# Mutating a nanobody against a Ktedonobacterales XRE family regulator

The target was an XRE family transcriptional regulator from Ktedonobacterales, possibly a single domain of it.

Target sequence: MPRLRLRVKEVSQEKGVSIMMLSRKSYLALNTIRSIYHNPYRRVGTDTLQKLAKALEVSIFDLMEEVPDEEPGEKK

Starting nanobody, numbered sequentially along the chain: QVKLEESGGGLVQAGGSLRLSCAASGRTSGIDSMGWFRQTPGKERELVAAIFSLVGFTHYADSVKGRFTISRDNAKSTVYLQMNSLKPEDTAVYYCAAKRPPYYFDYWGPGTQVTVSS

Predicted complex (target, then binder):
Amino acid sequence: MPRLRLRVKEVSQEKGVSIMMLSRKSYLALNTIRSIYHNPYRRVGTDTLQKLAKALEVSIFDLMEEVPDEEPGEKK
Amino acid sequence: QVKLEESGGGLVQAGGSLRLSCAASGRTSGIDSMGWFRQTPGKERELVAAIFSLVGFTHYADSVKGRFTISRDNAKSTVYLQMNSLKPEDTAVYYCAAKRPPYYFDYWGPGTQVTVSS
């Protein structure tokens, strides 16, 4: 089953925004951002994604990517 | 290279409807999402609606929720924007866009004008 992966860490690094600055600009707690960095498959509410996207000056779709499943049968 | 072609724009009375279409052609492999942005003079380009190809997740700007619906053709690489209950504030150039990870929305159509008269 294909999944959505968050690219928040990657985009923040590309934009030169530290985790501390991202917390300030997004109005999100540092632990929230830290958990997203450590688990990019974490489910995150749309409000949280919008705050991050605004802080990083990208669209919320730019903070996500579709990850296809592994080919059927190869893991099995 | 990917080519995006919009259609369906035009002039419509307030309260009316339009349906925009966007067909992607060329090297469409790896595109994970498509969507619609709009821009009015003097303002930045705004994401209106977007959809992922496989998971089908959609997002809408607050200003269009309940009025606009994005969909895609299962034959791939074509998206539609059904615009209902149009307002003069919806007047803009509408751009189809596509994203191929790890990049941003980097593929853009030439844009189609939507004009909503009162």

All structures and binding outcomes here are predictions from computed models, not measurements.

## 1. Y104V and F105S

Both mutations fell in the nanobody's CDR3. Y104 had packed against target V11 and D62 and hydrogen-bonded to E14, while F105 lay on target F61 with a backbone hydrogen bond to D62.

The pair was predicted to be advantageous and became the template. The nanobody shifted: V104 met target E65, S105 made no lasting contact, and framework F37 reached target S59 and F61. Binder S33 gained a hydrogen bond to target E66 as binder D32 lost one. The benefit may have come from this reseating rather than from either small side chain.

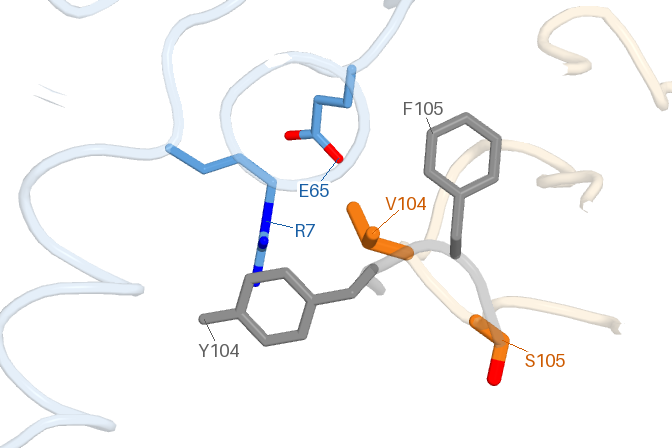
Y104V and F105S near target R7 and E65, with the old binder overlaid on the new pose (old side chains gray, new orange, target residues blue). Dashes in these pictures mark polar contacts in a single prediction; a bond that most other predictions lack is treated as absent in the text.

## 2. A97W and K99H

In CDR3, A97 and K99 both touched target F61, and K99 also hydrogen-bonded to the backbone of target F61 and M64.

The modelled interaction became far weaker, with no reliable pose, and the template stood. Tryptophan may have overfilled an alanine's space, or histidine may have lacked lysine's reach to the backbone carbonyls.

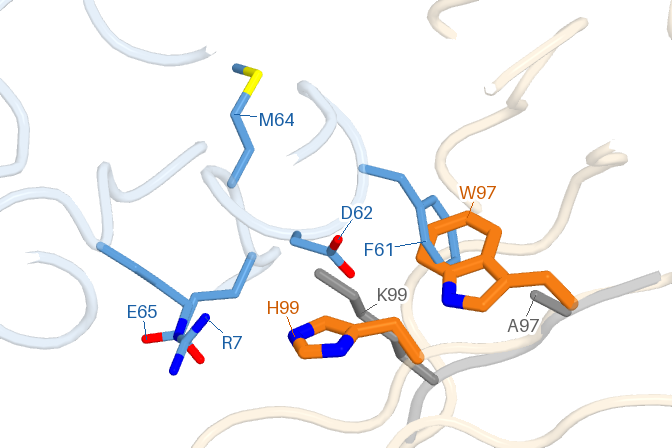
K99H and A97W laid onto the earlier pose, with target R7, F61, D62, M64 and E65.

## 3. S33A and V104Y

S33 in CDR1 had been hydrogen-bonding to target E66, and V104 rested on target E65.

This mutant was predicted to be damaging and was dropped. A33 touched target F61, but the restored tyrosine found no steady partner, and binder K99 came close to the likewise positive target R7. Losing the serine hydroxyl was one plausible cost among several.

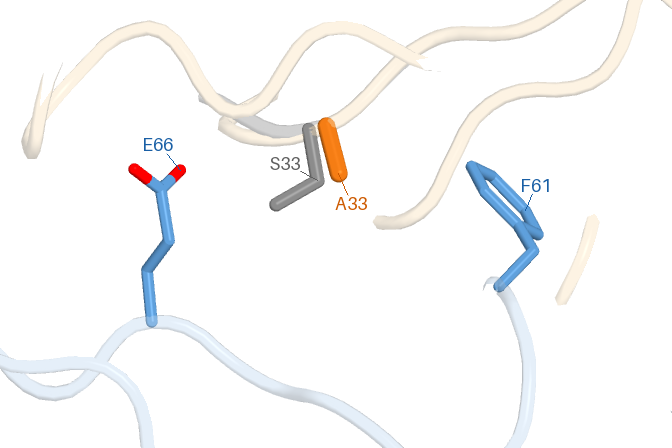
S33A with target F61 and E66.

## 4. S53W, P101G and V104R

S53 in CDR2 made a backbone hydrogen bond to target E66. In CDR3, P101 touched target P68 and V104 touched target E65.

The three were predicted to be tolerated, without gain, so the template stayed. W53 kept the bond, which needs no particular side chain, and G101 only grazed target E66. R104 lay against target R7, where repulsion may have offset the added packing.

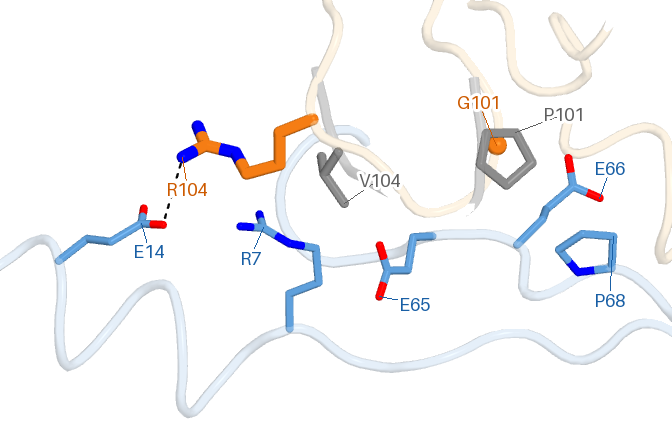
V104R and P101G with target R7, E14, E65, E66 and P68.

## 5. V55I and P102N

V55 in CDR2 covered target P2, R3 and L4 and bonded through its backbone to E66. P102 in CDR3 just brushed target E65.

The modelled interaction was essentially unchanged, and neither mutation was kept. I55 reproduced valine's contacts, as suits a similar branched hydrophobe. N102 had no steady partner, and binder V104 left target E65 at no evident cost.

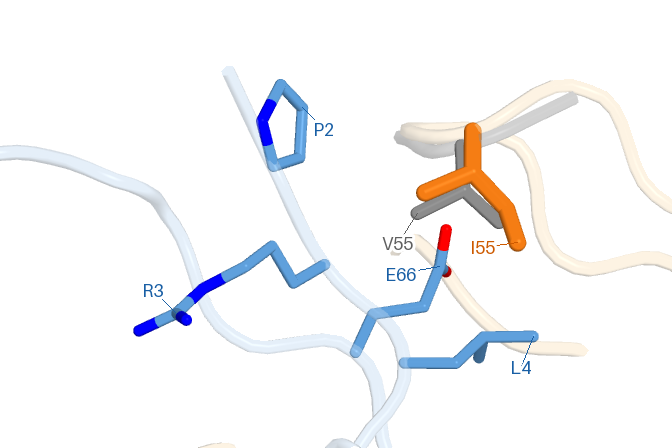
V55I with target P2, R3, L4 and E66.

## 6. P102G

Here P102, with its marginal contact to target E65, was replaced alone.

The modelled interaction got stronger, making this the template. The contacts did not explain why: G102 made no persistent ones, while binder A97 left target F61 and binder V104 left target E65. Glycine may have let CDR3 relax from a shape imposed by proline.

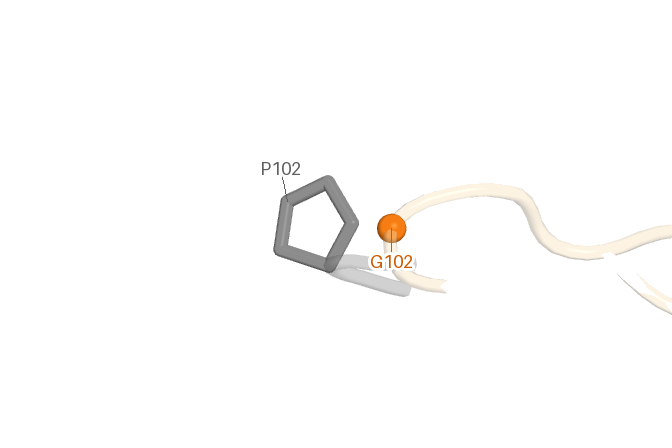
P102G, with no target residue near enough to draw.

## 7. V104L

By now, V104 in CDR3 had no steady contact with the target.

Leucine was predicted to be damaging, and valine stayed. L104 found no partner either, but the pose moved. Binder K99 gained a salt bridge to target D62, while binder S33 lost its bond to target E66 and framework L47 left target S59 and F61. In this loop, the cost seemed to be indirect.

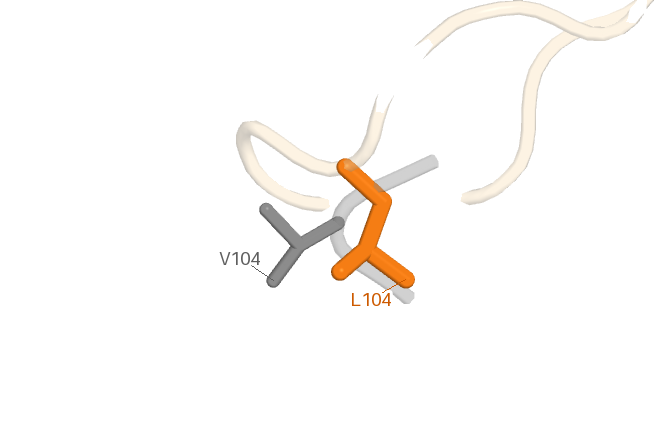
V104L, with the old binder overlaid on the new pose and no target residue near enough to draw.

## 8. G30S, L54N and V104L

Neither G30 in CDR1 nor V104 held the target steadily. L54 in CDR2 packed against target P2, E66 and P68, with a backbone hydrogen bond to E66.

The combination was predicted to be severely damaging and was discarded. No dependable pose emerged to show why. V104L had already been costly on this template, and serine may have disturbed a CDR1 shape that needed glycine.

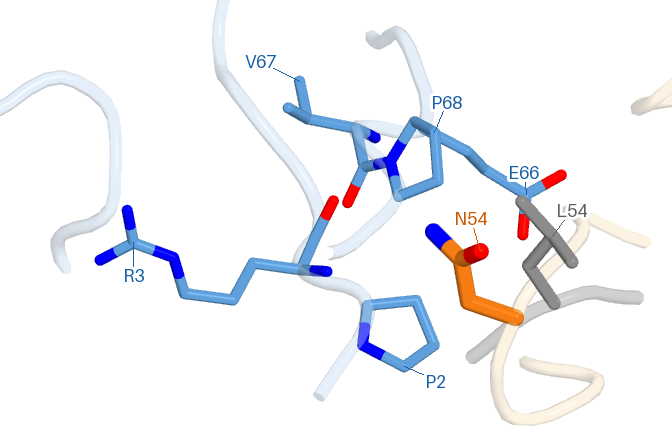
L54N laid onto the earlier pose, with target P2, R3, E66, V67 and P68.

## 9. F52N and S53T

F52 in CDR2 spanned target L4, F61, M64 and E66, and its neighbour S53 made a backbone bond to target E66.

A far weaker modelled interaction, with no convincing pose, left the template in place. Since position 53 had accepted tryptophan, F52N was the likelier cause: a small polar amide would cover this largely hydrophobic patch poorly.

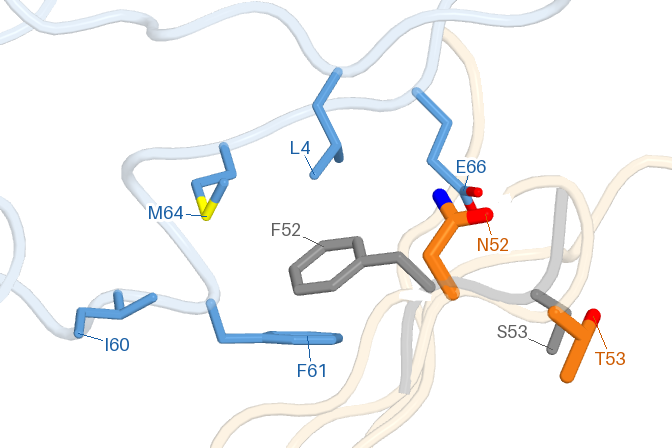
F52N and S53T laid onto the earlier pose, with target L4, I60, F61, M64 and E66.

## 10. L54N, V104L and S105F

L54 lay on target P2, E66 and P68, its backbone bonded to E66. V104 and S105 had no regular partners.

Together these mutations were predicted to be advantageous, and they formed the next template. N54 kept the backbone bond and added another hydrogen bond to target E66. L104 packed on target V58 and D62, and F105 recovered its original contacts with target F61 and D62. Binder D32 regained its bond to target E66 as binder S33 lost its own.

L54N and V104L had also appeared in mutant 8, so context mattered. The restored phenylalanine may have seated CDR3 where leucine could reach the target, although the absence of G30S could also have counted.

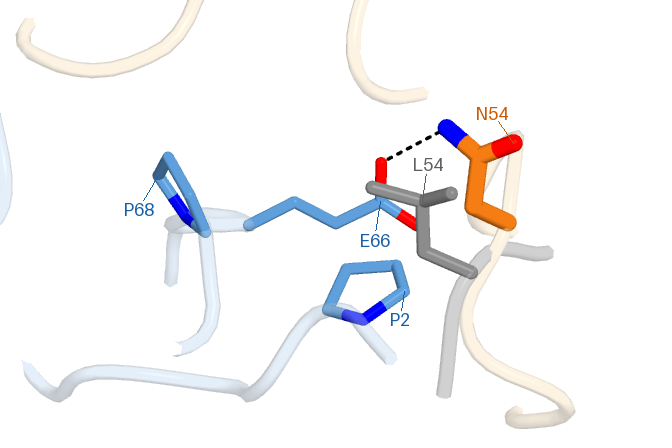
L54N with target P2, E66 and P68.

## 11. I51V

I51 in CDR2 made only glancing contact with target F61.

Removing this one methyl group was predicted to be severely damaging, so isoleucine stayed. No trustworthy pose remained, a result the slight contact could not explain. This position usually faces the nanobody core, and may have braced CDR2.

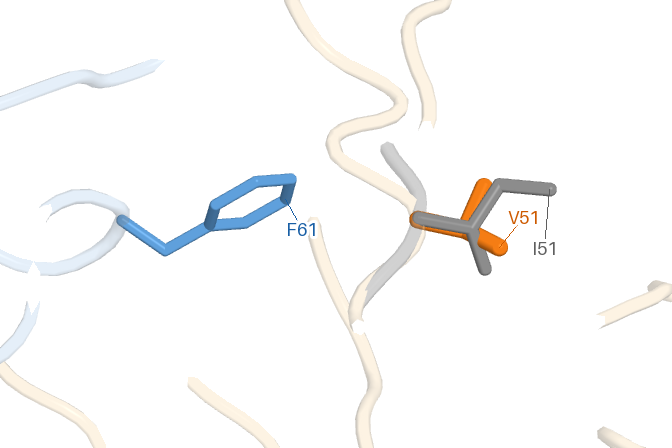
I51V laid onto the earlier pose, with target F61.

## 12. F52W and Y103M

F52 packed against target L4, F61, M64, E65 and E66, whereas Y103 in CDR3 merely skimmed target R7.

The modelled interaction weakened sharply, and the mutant was set aside. W52 kept all those partners but E65, M103 still skimmed target R7, and binder F57 lost target F61. The larger indole may have crowded its aromatic neighbour, though Y103M could have contributed.

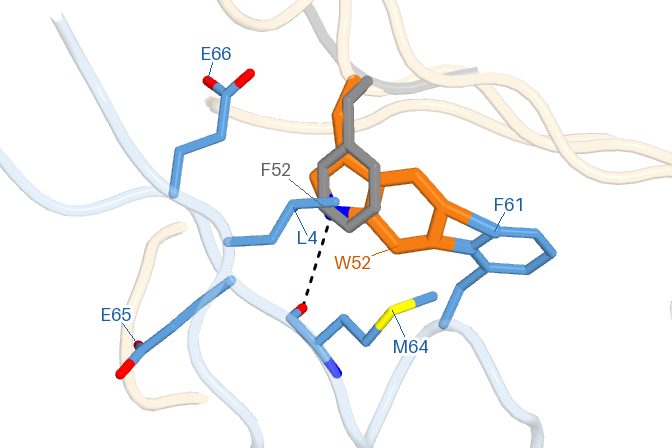
F52W with target L4, F61, M64, E65 and E66.

## 13. S53L and F57Y

In CDR2, S53 bonded through its backbone to target E66, and F57 rested on target L4, F61 and M64.

This pair strengthened the modelled interaction and was carried forward. Y57 kept the same three partners, as expected for a conserved ring, while L53 lost the bond and scarcely met target E66. The contacts offered no clear reason for the gain, and neither mutation could be credited alone.

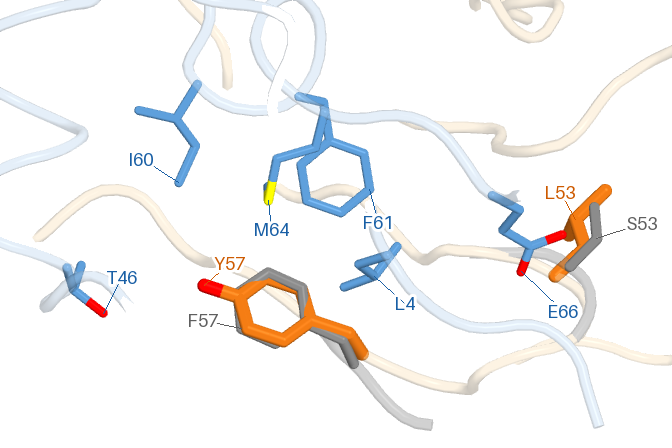
F57Y and S53L with target L4, T46, I60, F61, M64 and E66.

## 14. D32E and L53N

D32 in CDR1 packed against target E66 and hydrogen-bonded to its backbone. L53 only grazed that residue.

The mutant was predicted to be damaging, and the template was retained. E32 kept the bond and touched target E65, but brought its negative charge near that of E66. N53 remained marginal, and binder K99 approached target R7. The two like-charge encounters may have outweighed a new contact between binder L104 and target V11.

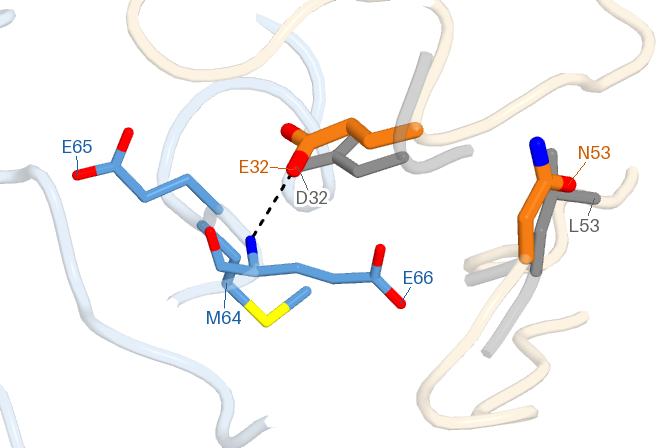
D32E and L53N with target M64, E65 and E66.

## 15. I51Y and H59L

In CDR2, I51 lightly touched target F61, while H59 packed against the helical target residues Q50, I60 and F61.

The modelled interaction was much weaker, lacking any credible pose, and both mutations were rejected. Position 51 had already proved sensitive, so tyrosine may have disrupted the loop's support. Leucine may also have been a poor substitute for a flat, polar ring beside target Q50.

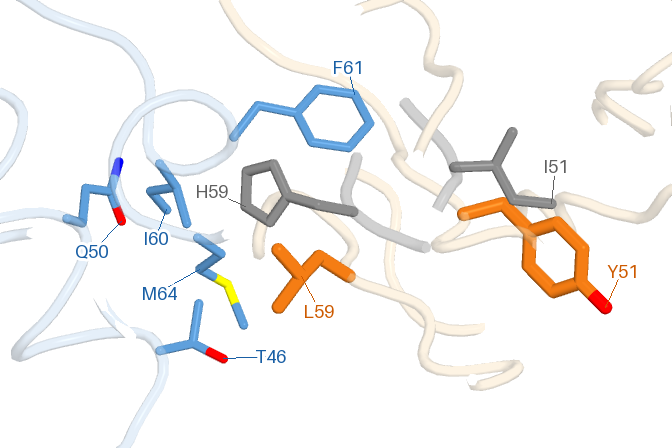
H59L and I51Y laid onto the earlier pose, with target T46, Q50, I60, F61 and M64.

## 16. V55I

V55 packed on target P2, R3, L4 and E66, with a backbone bond to E66.

On its own, isoleucine was predicted to be tolerated but no better, so valine remained. Every contact persisted, suggesting room for the extra methyl group but little for it to gain.

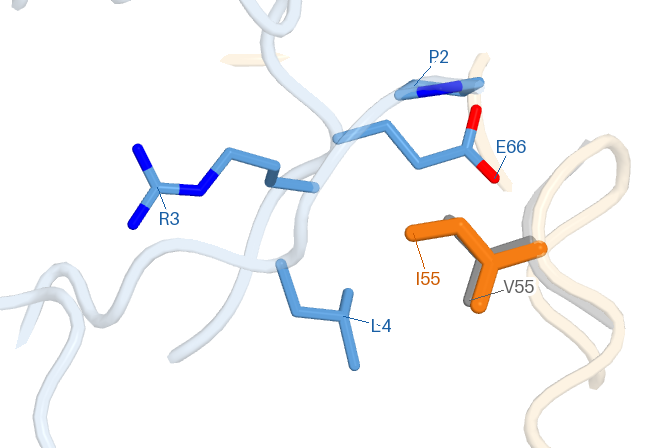
V55I with target P2, R3, L4 and E66.

## The best design and what the target wants

Mutant 13 was the best overall, with a confidently modelled interface and far stronger predicted binding than the start. It carried S53L, L54N, F57Y, P102G and Y104L.

Final nanobody: QVKLEESGGGLVQAGGSLRLSCAASGRTSGIDSMGWFRQTPGKERELVAAIFLNVGYTHYADSVKGRFTISRDNAKSTVYLQMNSLKPEDTAVYYCAAKRPGYLFDYWGPGTQVTVSS

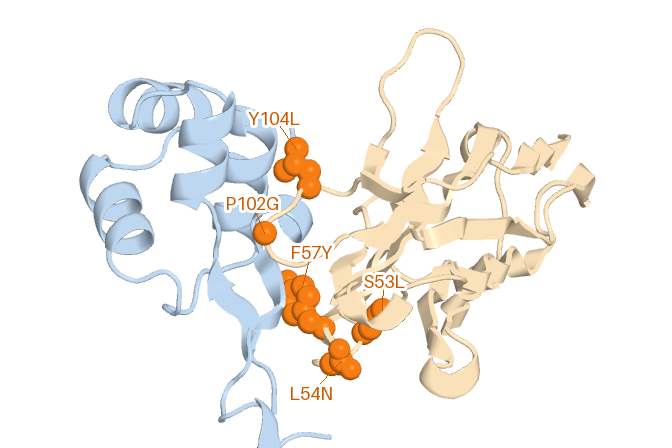
The final complex, with the target pale blue, the binder pale orange and side chains that differ from the start as orange spheres.

The predictions favored aromatic cover for the target's L4, F61 and M64 patch, supplied by phenylalanine at binder position 52 and tyrosine at 57. Binder H59, K99 and F105 also gathered around target F61, while leucine at 104 helped cover target V58 and D62 only alongside F105. Valine or isoleucine at 55 suited target P2, R3 and L4.

The favored polar contacts centred on the target's M64 to E66 strand. Binder K99 bonded to the backbone of M64, and binder D32, N54 and the backbone of V55 bonded to E66. Glycine was preferred over proline at 102, and in the final model its backbone bonded to target R7 and E65.

The predictions argued against altering binder I51, however slight its contact. With less certainty, because the mutations came in pairs, they also disfavored replacing F52, H59 or K99, adding bulk at 97, and extending the acid at 32 toward the target's glutamates.